The target is a DUF1090 domain-containing protein from Gammaproteobacteria.

Target sequence: MLKMPAQSFTRSATTVAGLLLMLATTPALASSSCEGVKGCDRKFCEIEQQLDIAQENGNKYQVAGLEKALQEAKRHCTDEGLREDLIEDIQDAKEDLAEYKADLREAEEDGDMDDRRKYQQKIEEEKIEIRQLENELSRLD

Starting minibinder: MSIIKIIKLIYYFKQLRKLKRDLRMLKRQLKRAFREGLLPSNPEVMAVEYEIEEVQYEIQQVQRIIDIIEAQ

Here is the predicted structure of the unmutated complex.
């Protein structure tokens, strides 16, 4: 009875790919008045925009929650912490890319055309993520 | 240690590696969302957190299978 783990693994890999694309396709956040703002100030700006909308709509509970979220962000976010997190994430993503490439070679040797296509897609997605992380890191300079 | 046991262990260690890789990617997505100012109540953040929980559960199941095979 070893069939169940393989079925679960396939679903998890597909979902990860879909979520990455969803983040890449939210241009409304990228086109906000916070464009060009960097580091922790970008995070504060995004929360402040949500706060302005909640205040304009008169949603008192949302206003209170966003004010708390802004205070917590200002207490905990530092640009040096962001830089360290980004450097670590880039290194981890490059290691994952190397693993995807190894899995692709194995699929090619095995003649597994479905896995070959899957890992080709994963490699492309990981390259996109690495570029995005490197862009975020360069904006902190 | 039998050849069959070794083959089973190799298979499940590979699955475990792939699951841990998926978990790392999900955690990076979550960190990126928080860097962009998304809050835990955001539906996209909640979806990523839900997937993290599912992958963590799958990791636990694979580790349990490995433990059972090693005990044989």

All structures and binding effects described here are predicted by computation, not measured in a laboratory.

The first mutant of the starting design, R28D/R32I, is predicted to weaken binding greatly. In the binder's first helix, R28 originally forms salt bridges with target D96, E126 and E129, while R32 only grazes the target. The mutant cannot be placed reliably. Aspartate is probably repelled by this acidic patch, though R32I may contribute. The starting design remains the reference, the best so far.

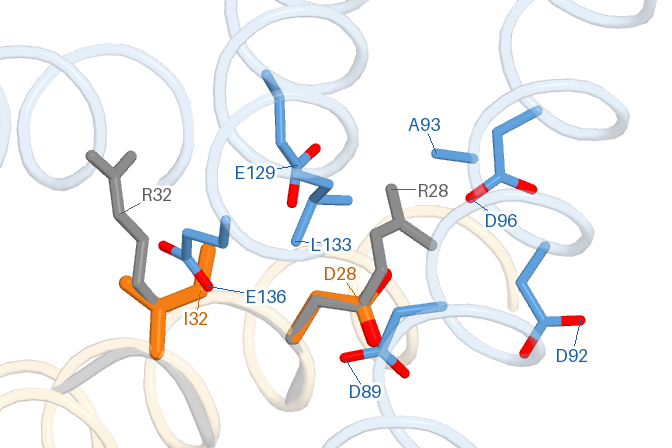
R28D/R32I overlaid on the reference pose near target D89, D96, E129 and E136, with old side chains gray, new ones orange and target residues blue. Each close-up shows one of several predicted models, with close polar atoms joined by dashes; the text follows the consensus of the predictions, so the two can differ.

L19V/R28K/I65D ranks far worse. Lysine keeps the salt bridges to target D96 and E126, but loses the one to E129 and arginine's packing against D89, A93 and E129. Binder position 19 also lets go of target F9, and the binder shifts. Charge alone may not suffice at position 28, although the accompanying mutations cloud that inference.

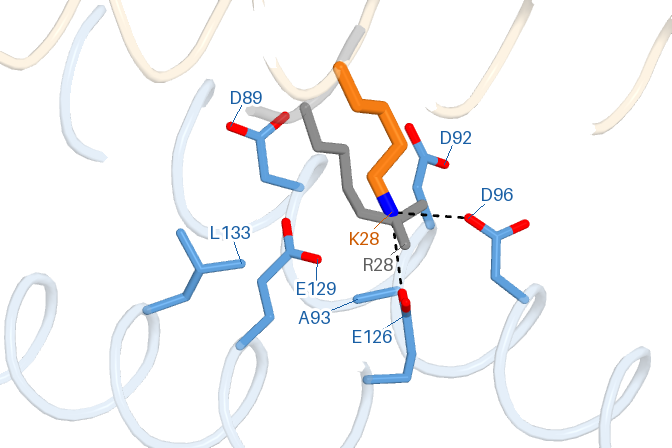
R28K among target D89, A93, D96, E126 and E129.

With K14G/A33L, predicted binding is improved. Glycine gives up a salt bridge to target E106, and position 33 makes no lasting contact as either residue. Elsewhere, binder M25 gains packing against target E126, but the contacts do not clearly explain the improvement. Both mutations are carried forward in the new reference.

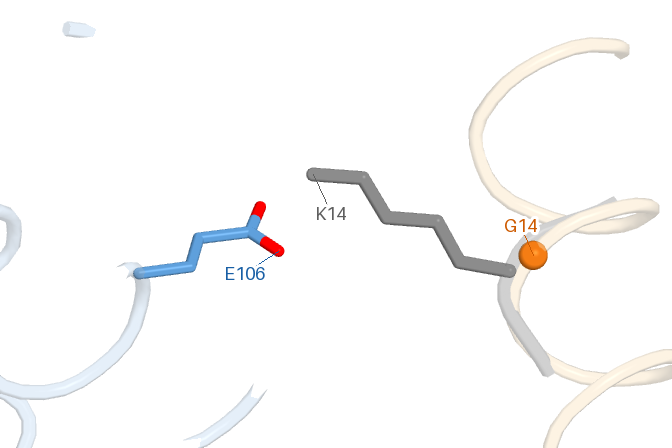
K14G beside target E106.

L33Y/E58F leaves predicted affinity about the same. In the second helix, E58 only brushes target F9, whereas phenylalanine rests against target L2 in a shifted pose. Binder Y33 stays out of the interface. An added hydrophobic contact need not bring a net gain, and neither mutation is kept.

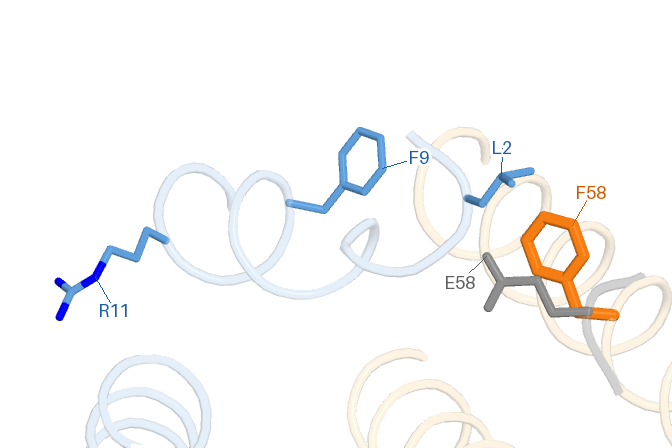
E58F with target L2, F9 and R11.

The modelled interaction gets much weaker with R17N/R28E/E44G. The mutations remove both R17, which pairs with target E99 and D103, and R28; binder E44 has no stable partner to lose. No dependable binding arrangement emerges. An acid at position 28 again suggests charge repulsion, though its effect is not isolated.

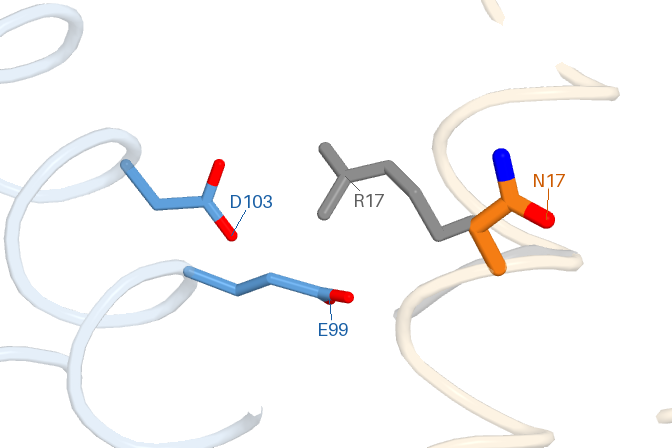
R17N superimposed on the reference pose, beside target E99 and D103.

For Y12F/V48A, predicted binding is essentially unchanged. Neither position holds a consistent target contact in the reference or the mutant, which may be why removing a hydroxyl and trimming a valine matter little. The reference stays.

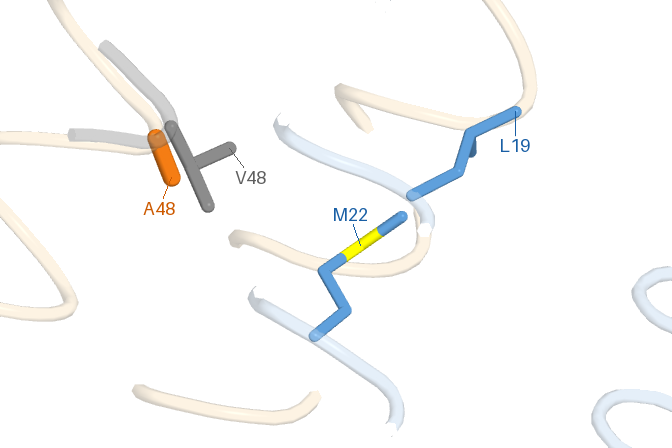
V48A near target L19 and M22.

Y11W/Q15I ranks about level with the reference. Binder Y11 lies against target A6 and Q15 skims it, while neither replacement engages the target. The hydrogen bond from binder D22 to target Y100 also disappears, so these contacts appear dispensable here. The mutations are dropped.

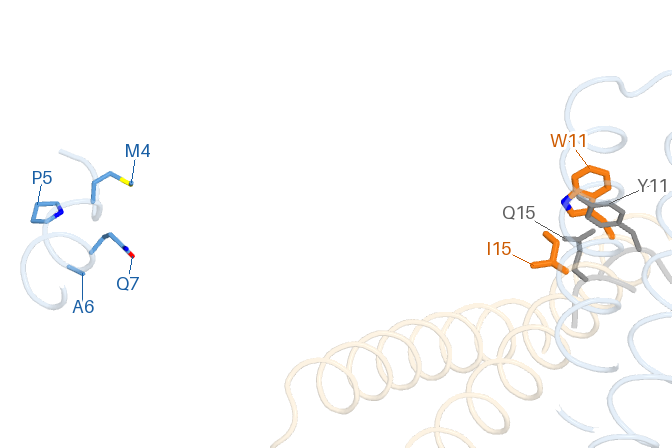
Y11W/Q15I alongside target M4, P5, A6 and Q7.

Y11V/R35Q makes little difference to predicted affinity. Glutamine still touches target L82, but lacks arginine's contact with L86 and its salt bridges to D89 and E136. Valine loses target A6. As the binder shifts, its Q29 hydrogen-bonds to target E125, and its Q29 and R32 replace R28 against target E129. These gains may offset the losses, and the reference stands.

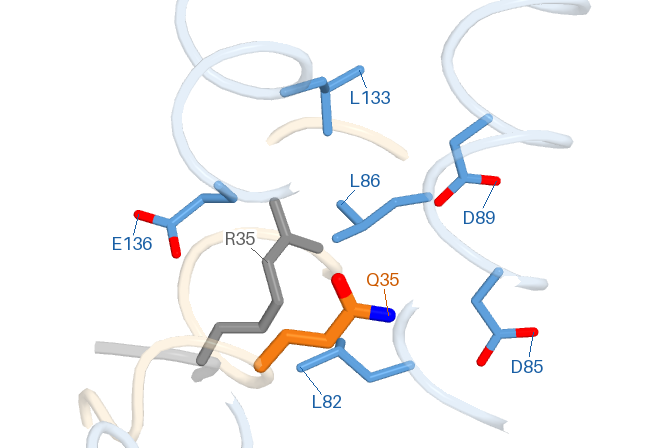
R35Q with target L82, L86, D89 and E136.

With I7K/K20Q, the modelled interaction is about as strong as before. Binder I7 has only a glancing contact with target L2, which lysine loses, and position 20 has no regular partner either way. Although the pose shifts, both sites seem peripheral, and neither change is retained.

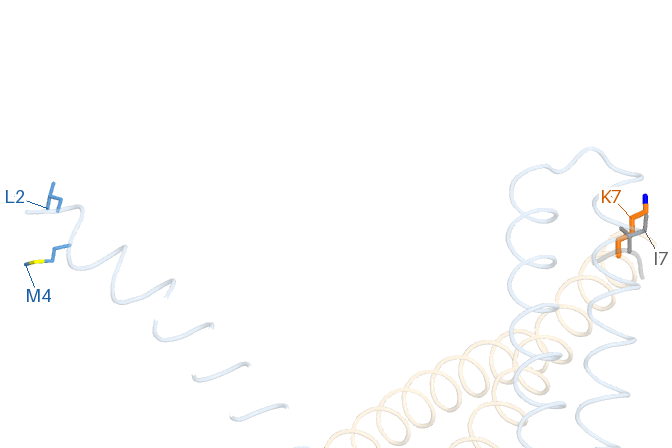
I7K near target L2 and M4.

Predicted affinity decreases with R21K/E44D. Lysine reproduces arginine's packing against target D96, E99 and Y100 and its salt bridges to E99 and D103, while binder position 44 remains unengaged. Nearby, binder K18 trades its hydrogen bond to target Y119 for contacts with D103 and E106. The contacts offer no clear reason for the decline.

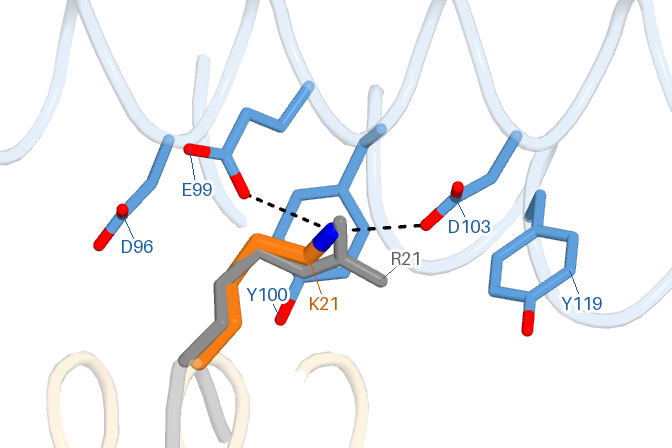
R21K among target D96, E99, Y100 and D103.

K18A/L38A is predicted to weaken binding. Alanine cannot make lysine's hydrogen bond to target Y119, and shortening loop residue L38 removes a faint contact with target L29. The binder shifts, and its R17 loses the salt bridge to target E99. A long polar side chain at position 18 may help seat the helix, though the loop mutation could also matter.

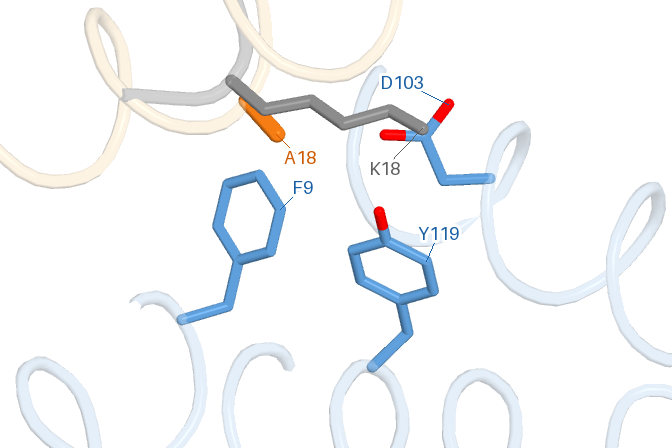
K18A with target F9, D103 and Y119.

K18H/Q29R/E54V ranks worse than the reference. Histidine keeps the hydrogen bond to target Y119, lies against that residue and adds a hydrogen bond to D103, in a shifted pose. Binder position 29 still hardly reaches target E129, and position 54 stays uninvolved. The contacts do not account for the loss: a better-connected residue does not guarantee a better design.

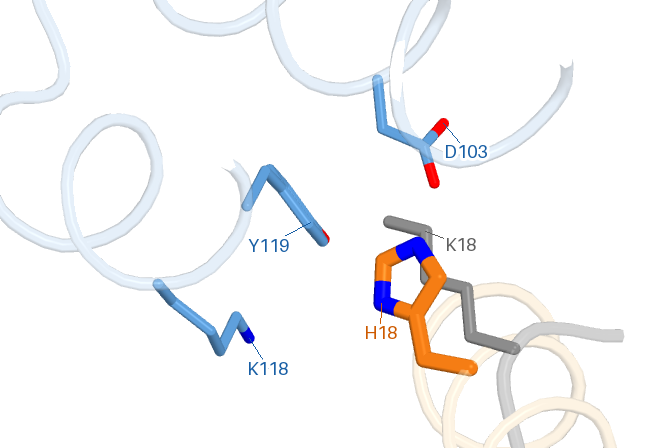
K18H beside target D103, K118 and Y119.

Q29N/R32M leaves predicted binding roughly unchanged. Methionine preserves arginine's packing against target Q132 and exchanges E136 for L133, suggesting that a long uncharged side chain can serve here. Binder N29 remains marginal. The bond from binder K18 to target Y119 vanishes without an evident penalty. The reference is retained.

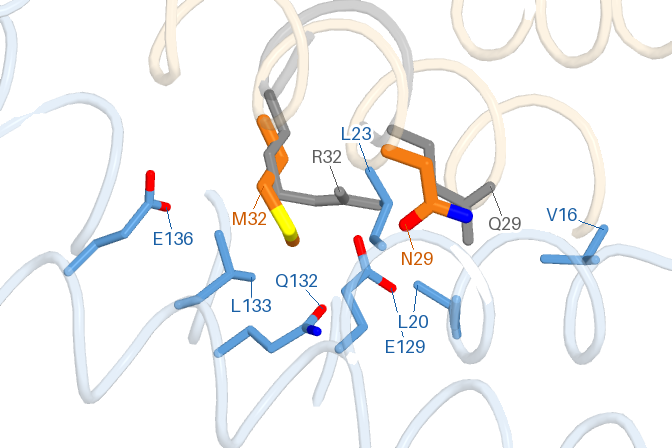
Q29N/R32M with target L20, E129, Q132, L133 and E136.

With R28H/L38H, the modelled interaction gets weaker. The binder adopts a different pose, in which H28 hydrogen-bonds to target D96 and E99 and sits against Y100. Binder H38 loses leucine's light touch on target L29. Histidine, shorter and mostly neutral, probably cannot span the acidic patch as arginine does.

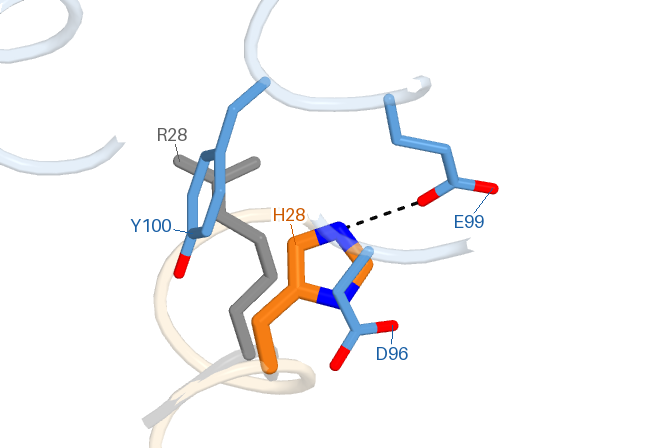
R28H near target D96, E99 and Y100, with the old binder laid onto the new pose.

Predicted binding is reduced for K8Y/M25N/E44K. Asparagine replaces methionine's packing against target Y100 and E126 with a hydrogen bond to E126. As the pose shifts, binder D22 loses its links to target Y100 and K122, and binder R28 no longer lies along target E129. These combined losses may be responsible, although positions 8 and 44, which hold no target contact, could act indirectly.

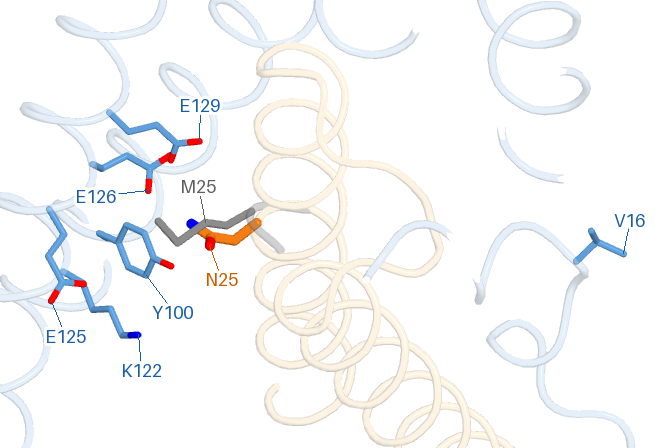
M25N among target Y100, K122, E126 and E129.

L19D/E58R ranks about the same as the reference. Position 19 has no persistent target contact as leucine or aspartate, and position 58 loses only a slight touch on target F9. The binder shifts, but seems to tolerate charge changes at these sites. Neither mutation is adopted.

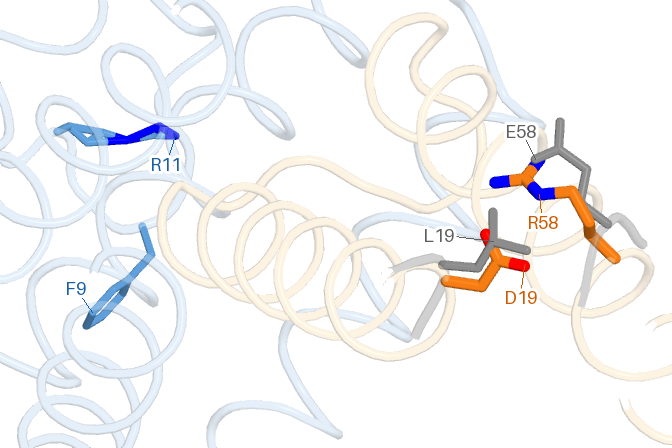
L19D/E58R near target F9 and R11.

I4E/R21I/M25S is predicted to strengthen binding. Isoleucine keeps the packing against target D96, E99 and Y100 without arginine's salt bridges, so position 21 evidently need not be charged. Serine swaps methionine's packing for a hydrogen bond to target E126, and position 4 stays off the interface. In the shifted pose, binder K18 moves from target Y119 to D103 and E106, binder D22 switches from target K122 to K118, and binder R24 releases target E99. Asparagine at position 25 also bonds to E126 in a lower-ranking mutant, so that bond alone is an unlikely explanation, and no single mutation can take the credit. This mutant becomes the reference.

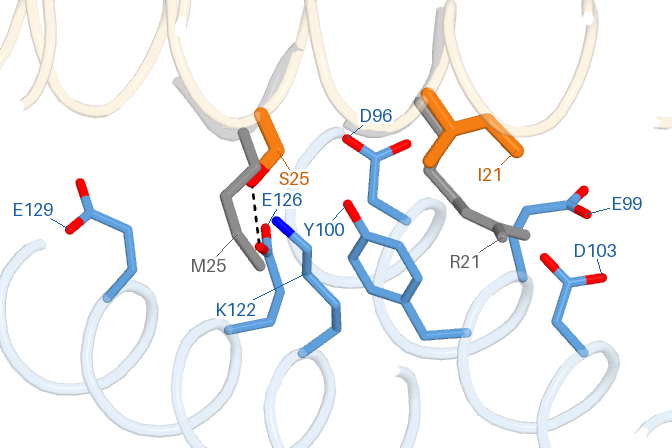
R21I/M25S with target D96, E99, Y100, D103 and E126.

The best design overall carries I4E/K14G/R21I/M25S/A33L. It ranks far better than the start, and its interface is predicted with confidence.

Final sequence: MSIEKIIKLIYYFGQLRKLKIDLRSLKRQLKRLFREGLLPSNPEVMAVEYEIEEVQYEIQQVQRIIDIIEAQ

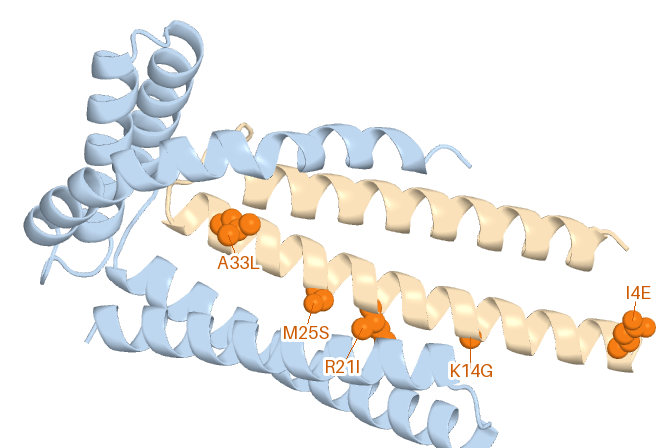
The whole final complex, with the target pale blue, the binder pale orange and side chains that differ from the start as orange spheres.

The predictions favor a binder whose first helix lays long, positive side chains along the target's acidic helices. Arginine at position 28 has the strongest support: it bridges target D96 and E126 and lies against D89, D92 and A93, and every mutant replacing it ranks worse, though each carries other changes. Around it, binder R17 pairs with target E99 and D103, K18 with target E106, R24 with target D96, and K31 and R35 with target D89.

Between these charges, the favored combination is hydrophobic I21 against target Y100, small polar S25 at target E126, and acidic D22 reaching target Y100 and K118. Binder positions 32 and 35 appear more forgiving, accepting methionine and glutamine respectively, and the second helix contributes little beyond M46 against target F9. The predictions argue most strongly against an acid at position 28, and more tentatively against lysine or histidine there, or alanine or histidine at position 18.